The target is a protein from Oscillatoriales cyanobacteria annotated as containing a PEP-CTERM putative exosortase interaction domain. The binder is a helical minibinder of 71 residues. Nothing here has been tested at the bench: the structures and all effects on binding are computed predictions.

Target sequence: MQHKNKGVQKVNKTLMIGITAATATAMFGVAGPANAFTFGTNGISFDTDQQINFNLVSSNGAFQSTLKIFEVLEGGALQEQAVLYEEVRASDDGSKNGYRATVGNAIQMVNDTFTFLATKVYTLGLVSTYKGNSAGTVYTTSTLNYTGLQRAVFGSTGGQEGIALPGASSLVAGNPFNGPVAIAFEDIKWAGADGDFNDFVVSAEAVPEPLTMGGLALGAAGLAAARRARKRRTTEA

Starting binder: QHHHMTDNENIALALQIMDQAEESGDYAAALRELDQMMADAEAQAPGGKPSDDLQDLARLPRRMLRRVIAQ

This is the structural model for those sequences.
Amino acid sequence: MQHKNKGVQKVNKTLMIGITAATATAMFGVAGPANAFTFGTNGISFDTDQQINFNLVSSNGAFQSTLKIFEVLEGGALQEQAVLYEEVRASDDGSKNGYRATVGNAIQMVNDTFTFLATKVYTLGLVSTYKGNSAGTVYTTSTLNYTGLQRAVFGSTGGQEGIALPGASSLVAGNPFNGPVAIAFEDIKWAGADGDFNDFVVSAEAVPEPLTMGGLALGAAGLAAARRARKRRTTEA
Amino acid sequence: QHHHMTDNENIALALQIMDQAEESGDYAAALRELDQMMADAEAQAPGGKPSDDLQDLARLPRRMLRRVIAQ
């Protein structure tokens, strides 16, 4: 309810179609007690509020990029929710040496965690510039990309520069409850990209709920309130 | 910089050419526009050599357009 305080304008019906289908089809994670989730190129959603930790792995694309989280609203409008990482200077300084940016140098960490609210659908977006000119945005949700192009893989840190990543079309989902999931971007929105998926790479891992870490939270919650916490974690939720 | 277009303006134009190609689907026209942009930049550059940044930029869209056209 609070997540829907203000209506967001419909932007494009084409964008809506893919998100709706992705939400319907990507159902099951294996990490916890029967939580349904989607974490992949068909969208990002969880059936309970879920905190995810992000880490930067690498950046070596020619574009200067900012990684953001967007809510995907009915009608396909995107509402920015968070900035995770921002390149404050290009990772490749023109030397063509495949420079890998690190946090605190070319990349500023703005937020390394985000809580995905139950009932909402999300995507990650990589917003890029080149020499101060907008180069557009690519999304982890493939149907949000121009002509539906896949611009991220899940479960790989990408391939060798200039060489198409083998099996990229099957790297469409990950399970953040089973340890870190690499998310690797192709930062080029246009057709004809080389498909190496090595331009911007992060990892994402679910933060265990406090009540599930080492019995202590369960013991403390064994009082009157523990029933509500258990209700949140049960497959009934 | 003393050219009709600065390097930054040529970069912006190249990105715009790519956007227009995606909207129209006419990738051959986009490749011709990009080649004309580079020819104009070469004609204006001392010694006939545009900047490294512009050459690097033009290389990427040309490869992408050629890939799409060859399909």

The site combines a strand region around the target's Tyr130 and Asn133 with several loops, which contribute Phe63, Lys96, Lys131, Tyr146 and the stretch from Ile188 to Asp194. The binder meets it with helices 1 and 3. Each variant is built on the running best and compared with it, beginning with the starting design.

## Variant 1

Met18→Ile changes a helix 1 residue that rests against the target's Trp190. The mutation is expected to reduce affinity, and the starting design stays. The binder can no longer be placed reliably. Perhaps the shorter, β-branched isoleucine cannot follow the indole surface as flexible methionine does.

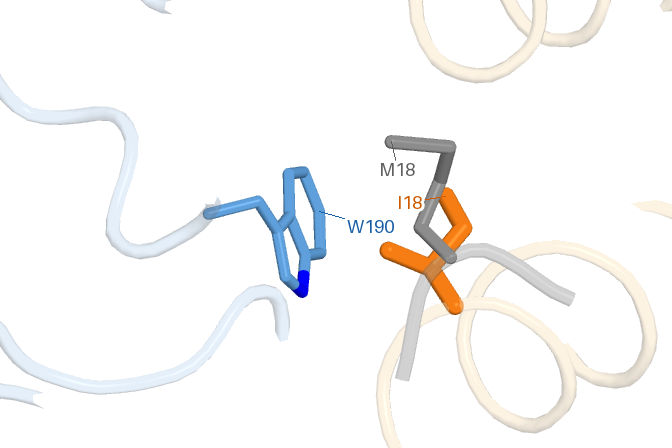
Met18→Ile beside the target's Trp190, with the old side chain gray, the new one orange and target residues blue. The close-ups each come from a single predicted structure, whose polar contacts are dashed; the text goes by what most predictions agree on, which may be fewer bonds.

## Variant 2

Glu22→Met in helix 1 comes with Val68→Thr in helix 3. Glu22 lies against the target's Tyr146, Trp190 and Ala191, hydrogen bonding through its own backbone to Tyr146 and through its side chain to the Ala191 backbone. Val68 also contacts Ala191.

Affinity is expected to stay about the same, so neither mutation is kept. Met22 retains the aromatic contacts without the hydrogen bonds, and Thr68 only grazes Ala191. The binder's Glu23 loses its backbone bond to Tyr146, while its Tyr27 gains a hydrogen bond to that residue, which may partly compensate.

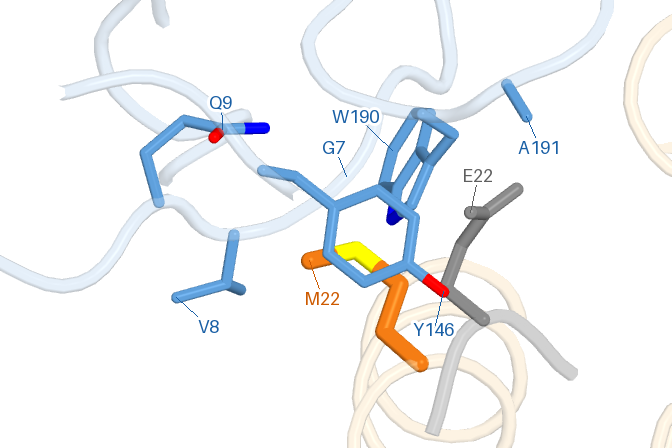
Glu22→Met with target residues including Tyr146, Trp190 and Ala191.

## Variant 3

Here the mutations are Asp19→Ser, Asp56→Gln and Arg67→His. In helix 1, Asp19 forms a salt bridge with the target's Lys189 and a hydrogen bond to Trp190. In helix 3, Asp56 pairs with Lys96, while Arg67 lies along Gly192 and Asp194, hydrogen bonding to the Gly192 backbone.

The combination is expected to reduce affinity sharply and is dropped. No dependable binding mode emerges. Removing charges from these polar anchors is a plausible cause, though their individual shares cannot be separated.

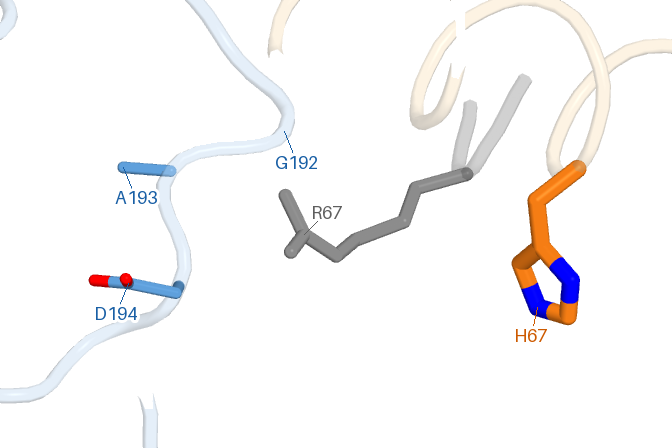
Arg67→His near the target's Gly192, Ala193 and Asp194, overlaid on the earlier design's pose.

## Variant 4

Leu60→Ile alters a helix 3 contact with the target's Ile188. Expected affinity is essentially unchanged, and leucine stays. Ile60 makes only glancing contact with Ile188, but the binder's Met64 now reaches Ala193 and its Asp53 backbone hydrogen bonds to Tyr130. Small adjustments along the helix seem to absorb the change.

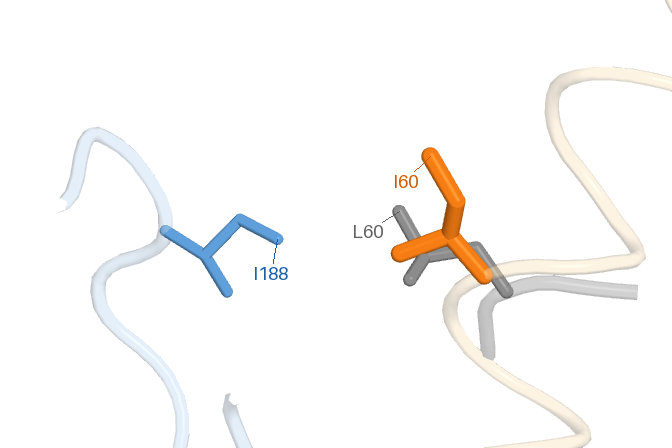
Leu60→Ile next to the target's Ile188.

## Variant 5

This variant combines Ala12→Glu, Asp53→Glu and Asp56→Gly. Ala12, in helix 1, brushes the target's Asn133. Asp53 lies against Lys131 and forms a salt bridge with it, as Asp56 does with Lys96.

Together they are expected to reduce affinity, and none is retained. The binder's placement becomes uncertain. Glycine gives up a salt bridge and tends to loosen helices, which could explain the loss, but the other mutations may contribute.

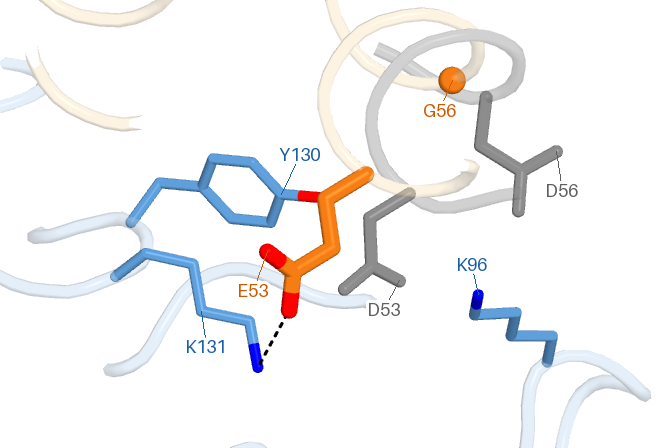
Asp53→Glu and Asp56→Gly with the target's Lys96, Tyr130 and Lys131.

## Variant 6

Glu22→Gln is paired with Arg66→Gln. Glu22 sits among the target's Tyr146, Trp190 and Ala191, whereas Arg66, in helix 3, has no persistent target contact.

The pair is expected to enhance affinity and becomes the running best. Gln22 preserves the glutamate's contacts, Gln66 makes no steady ones, and the binder's Leu60 eases away from Ile188, so the contacts do not explain the gain. A neutral amide may suit a backbone partner among aromatic rings better than a carboxylate, but neither mutation is tested alone.

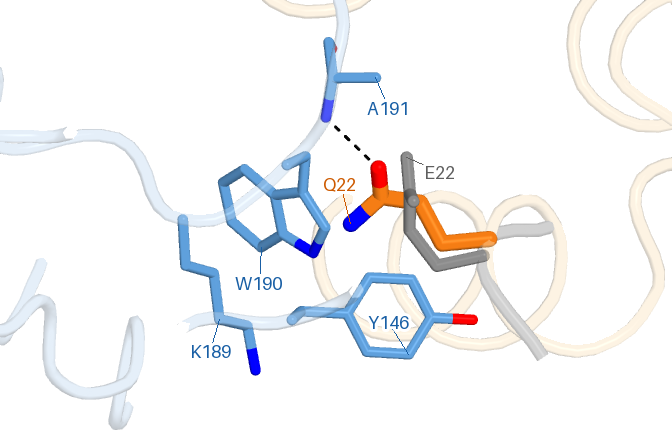
Glu22→Gln among the target's Tyr146, Lys189, Trp190 and Ala191.

## Variant 7

Ala12→Glu and Leu60→Ile now appear together, replacing residues that lightly touch the target's Asn133 and Ile188, respectively. No real change in affinity is expected, and the running best stands. Glu12 settles against Asn133, while Ile60 skims Ala62 and Ile188. That glutamate is tolerated here suggests the loss in variant 5 came from the aspartate mutations.

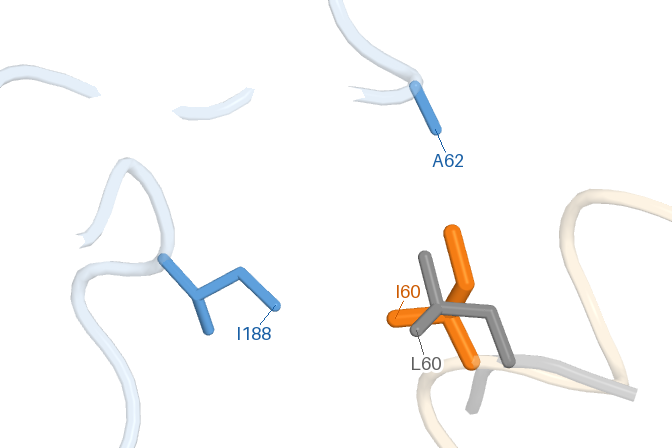
Leu60→Ile near the target's Ala62 and Ile188.

## Variant 8

Asp53→Ala removes the carboxylate paired with the target's Lys131, and Arg63→Gln changes a helix 3 residue with no lasting target contact. Affinity is expected to hold level, and neither is adopted. Ala53 hydrogen bonds to Tyr130 through its backbone, Gln63 stays uninvolved, and the binder's Leu60 regains Ile188. The Lys131 salt bridge therefore looks dispensable, perhaps because water competes well for these charges.

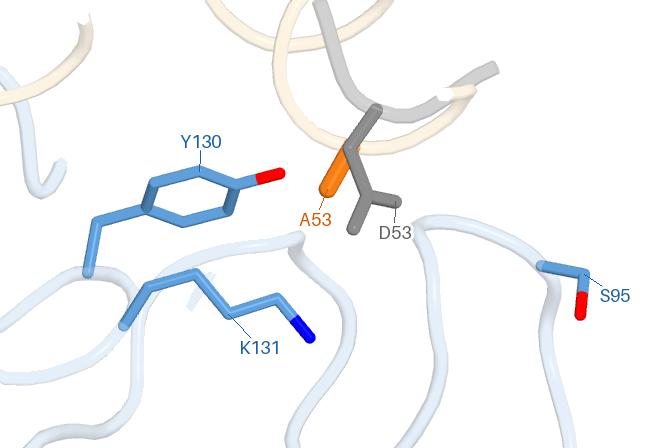
Asp53→Ala with the target's Ser95, Tyr130 and Lys131.

## Variant 9

Leu15→Ala and Asp19→Glu in helix 1 accompany Leu60→Phe. Leu15 leans on the target's Trp190, Asp19 engages both Trp190 and Lys189, and Leu60 just reaches Ile188.

A large reduction in affinity is expected, and the variant is discarded. Its position on the target is unresolved. Alanine would uncover part of Trp190, glutamate could overshoot the aspartate's partners, and phenylalanine might crowd the loop; any could be responsible.

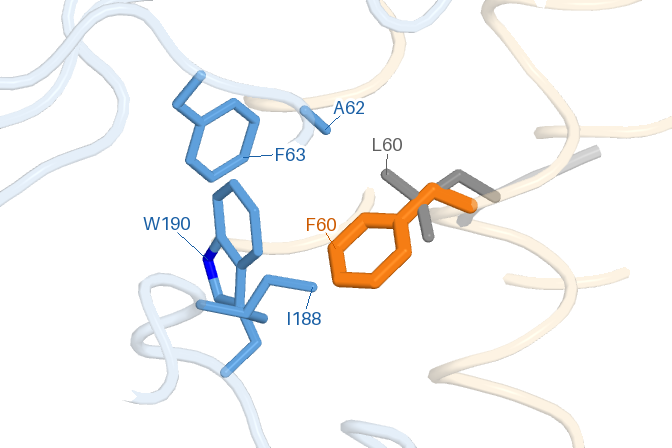
Leu60→Phe near the target's Ala62, Phe63, Ile188 and Trp190, overlaid on the earlier design's pose.

## Variant 10

Tyr27→Trp enlarges a helix 2 residue in marginal contact with the target's Ala191. This is expected to leave affinity much as it is, so tyrosine remains. Trp27 sits more fully against Ala191, and the binder's Leu60 picks up the target's Phe63. Extra contact at this edge apparently adds little.

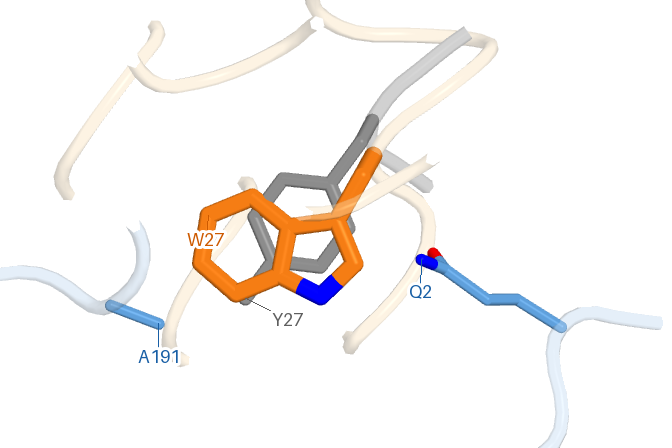
Tyr27→Trp with the target's Gln2 and Ala191.

## Variant 11

Ala12→Pro and Leu15→Pro both fall in helix 1, where Ala12 skirts the target's Asn133 and Leu15 contacts Trp190. They are expected to reduce affinity greatly and are not kept. No well-defined complex is predicted. Proline lacks the amide hydrogen needed for helical hydrogen bonding, so the pair probably distorts the helix as well as removing leucine's contact.

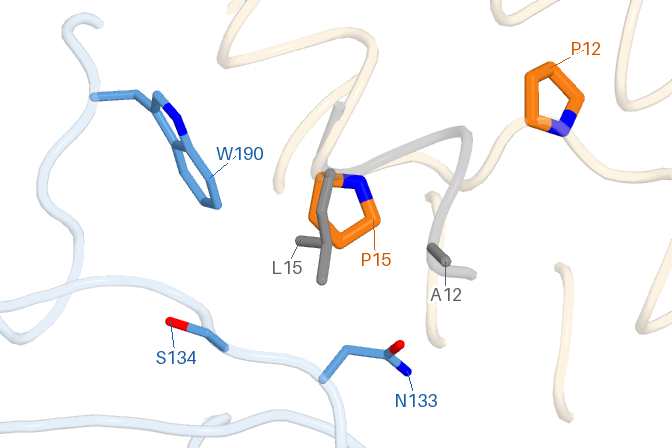
Ala12→Pro and Leu15→Pro near the target's Asn133, Ser134 and Trp190, overlaid on the earlier design's pose.

## Variant 12

Ala30→Gly in helix 2 joins Gln55→Arg and Met64→Ile in helix 3. Only Met64 has steady target contacts, with Ile188, Trp190 and Gly192.

This set is expected to enhance affinity, and all of it passes into the running best. Ile64 keeps Ile188 and Gly192 but lets go of Trp190, while Gly30 and Arg55 remain outside the interface. The contacts offer no clear explanation, and no single mutation can be credited.

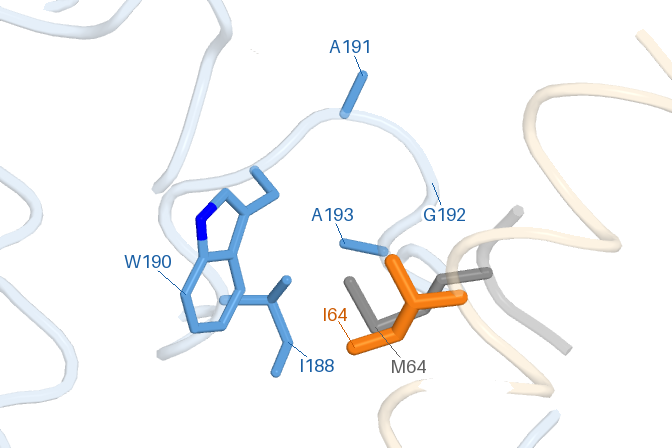
Met64→Ile against the target loop from Ile188 to Ala193.

## Variant 13

Pro61→Leu replaces a helix 3 residue that makes no consistent contact with the target. It is expected to enhance affinity substantially, giving a new running best. Leu61 rests against the target's Trp190, which the binder's Leu15 and Met18 already contact from helix 1. The likely benefit is twofold: more nonpolar cover for the indole, and a more regular helix without the proline.

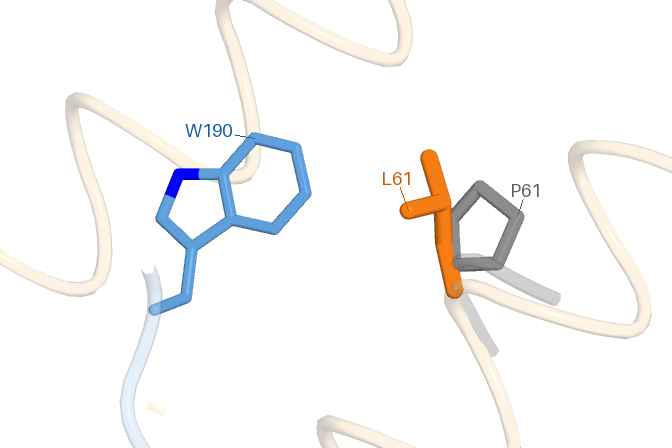
Pro61→Leu beside the target's Trp190.

## Variant 14

Leu15→Ala returns, this time with Gln22→Lys and Tyr27→Ser. Leu15 contacts the target's Asn133 and Trp190, Gln22 engages Tyr146, Trp190 and the Ala191 backbone, and Tyr27 grazes Ala191.

Affinity is expected to fall steeply, so the running best is unchanged. The binder finds no convincing orientation. Lysine near the target's Lys189 may be unfavorable. Every variant replacing Leu15 has also fared badly, although always with other mutations present.

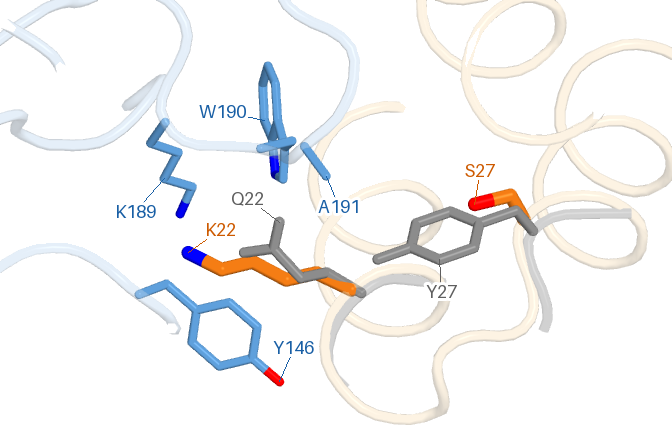
Gln22→Lys and Tyr27→Ser with the target's Tyr146, Lys189, Trp190 and Ala191, overlaid on the earlier design's pose.

## Variant 15

Glu23→Ala trims a helix 1 residue whose backbone initially bonded to the target's Tyr146 but now has no stable contact. The expected effect on affinity is negligible, and glutamate is retained. Ala23 does not engage the target either, consistent with a side chain that contributes little.

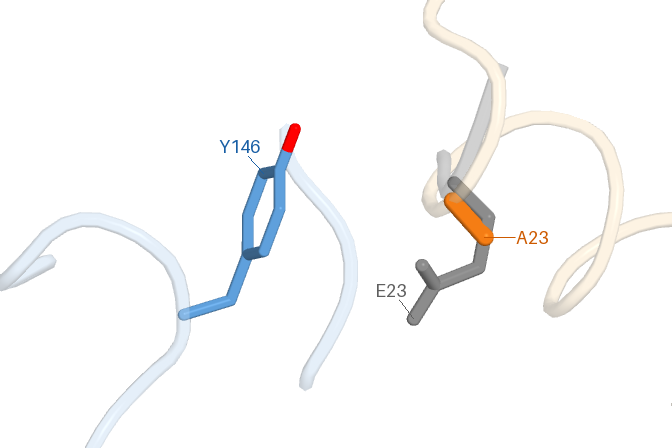
Glu23→Ala near the target's Tyr146.

## What the target wants

The overall best is variant 13, which carries Glu22→Gln, Ala30→Gly, Gln55→Arg, Pro61→Leu, Met64→Ile and Arg66→Gln. Its interface is confidently modelled, and its expected affinity is far above that of the starting design.

Final binder: QHHHMTDNENIALALQIMDQAQESGDYAAGLRELDQMMADAEAQAPGGKPSDDLRDLARLLRRILQRVIAQ

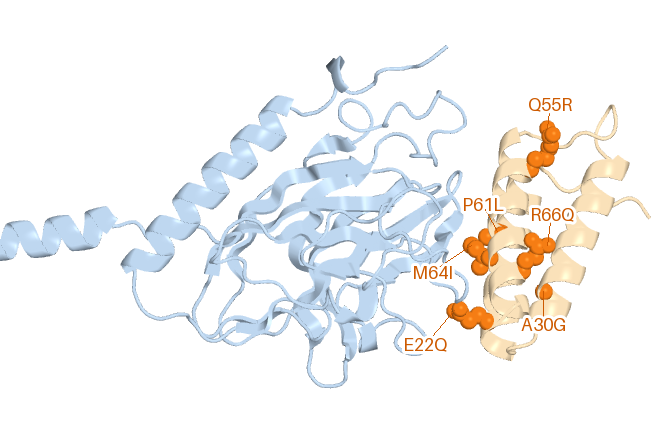
The final complex, with the target pale blue, the binder pale orange and side chains that differ from the start as orange spheres.

The predictions favor surrounding the target's Trp190 with nonpolar side chains from the binder's Leu15, Met18 and Leu61. Single mutations support methionine over isoleucine at 18 and leucine over proline at 61. Further nonpolar contacts come from the binder's Ile11 and Leu57 on Tyr130, Leu60 on Phe63, Ile64 on Ile188 and Val68 on Ala191.

Around this core, the favored design has Gln22 bonding to the target's Ala191 backbone, Asp19 and Asp56 paired with Lys189 and Lys96, and Arg67 bonding to the Gly192 backbone. The evidence for these comes only from combined mutations. Binder positions 12, 23, 27, 53 and 60 tolerate some substitutions. The predictions argue against prolines in the contacting helices, shrinking Leu15, and stripping several polar anchors at once.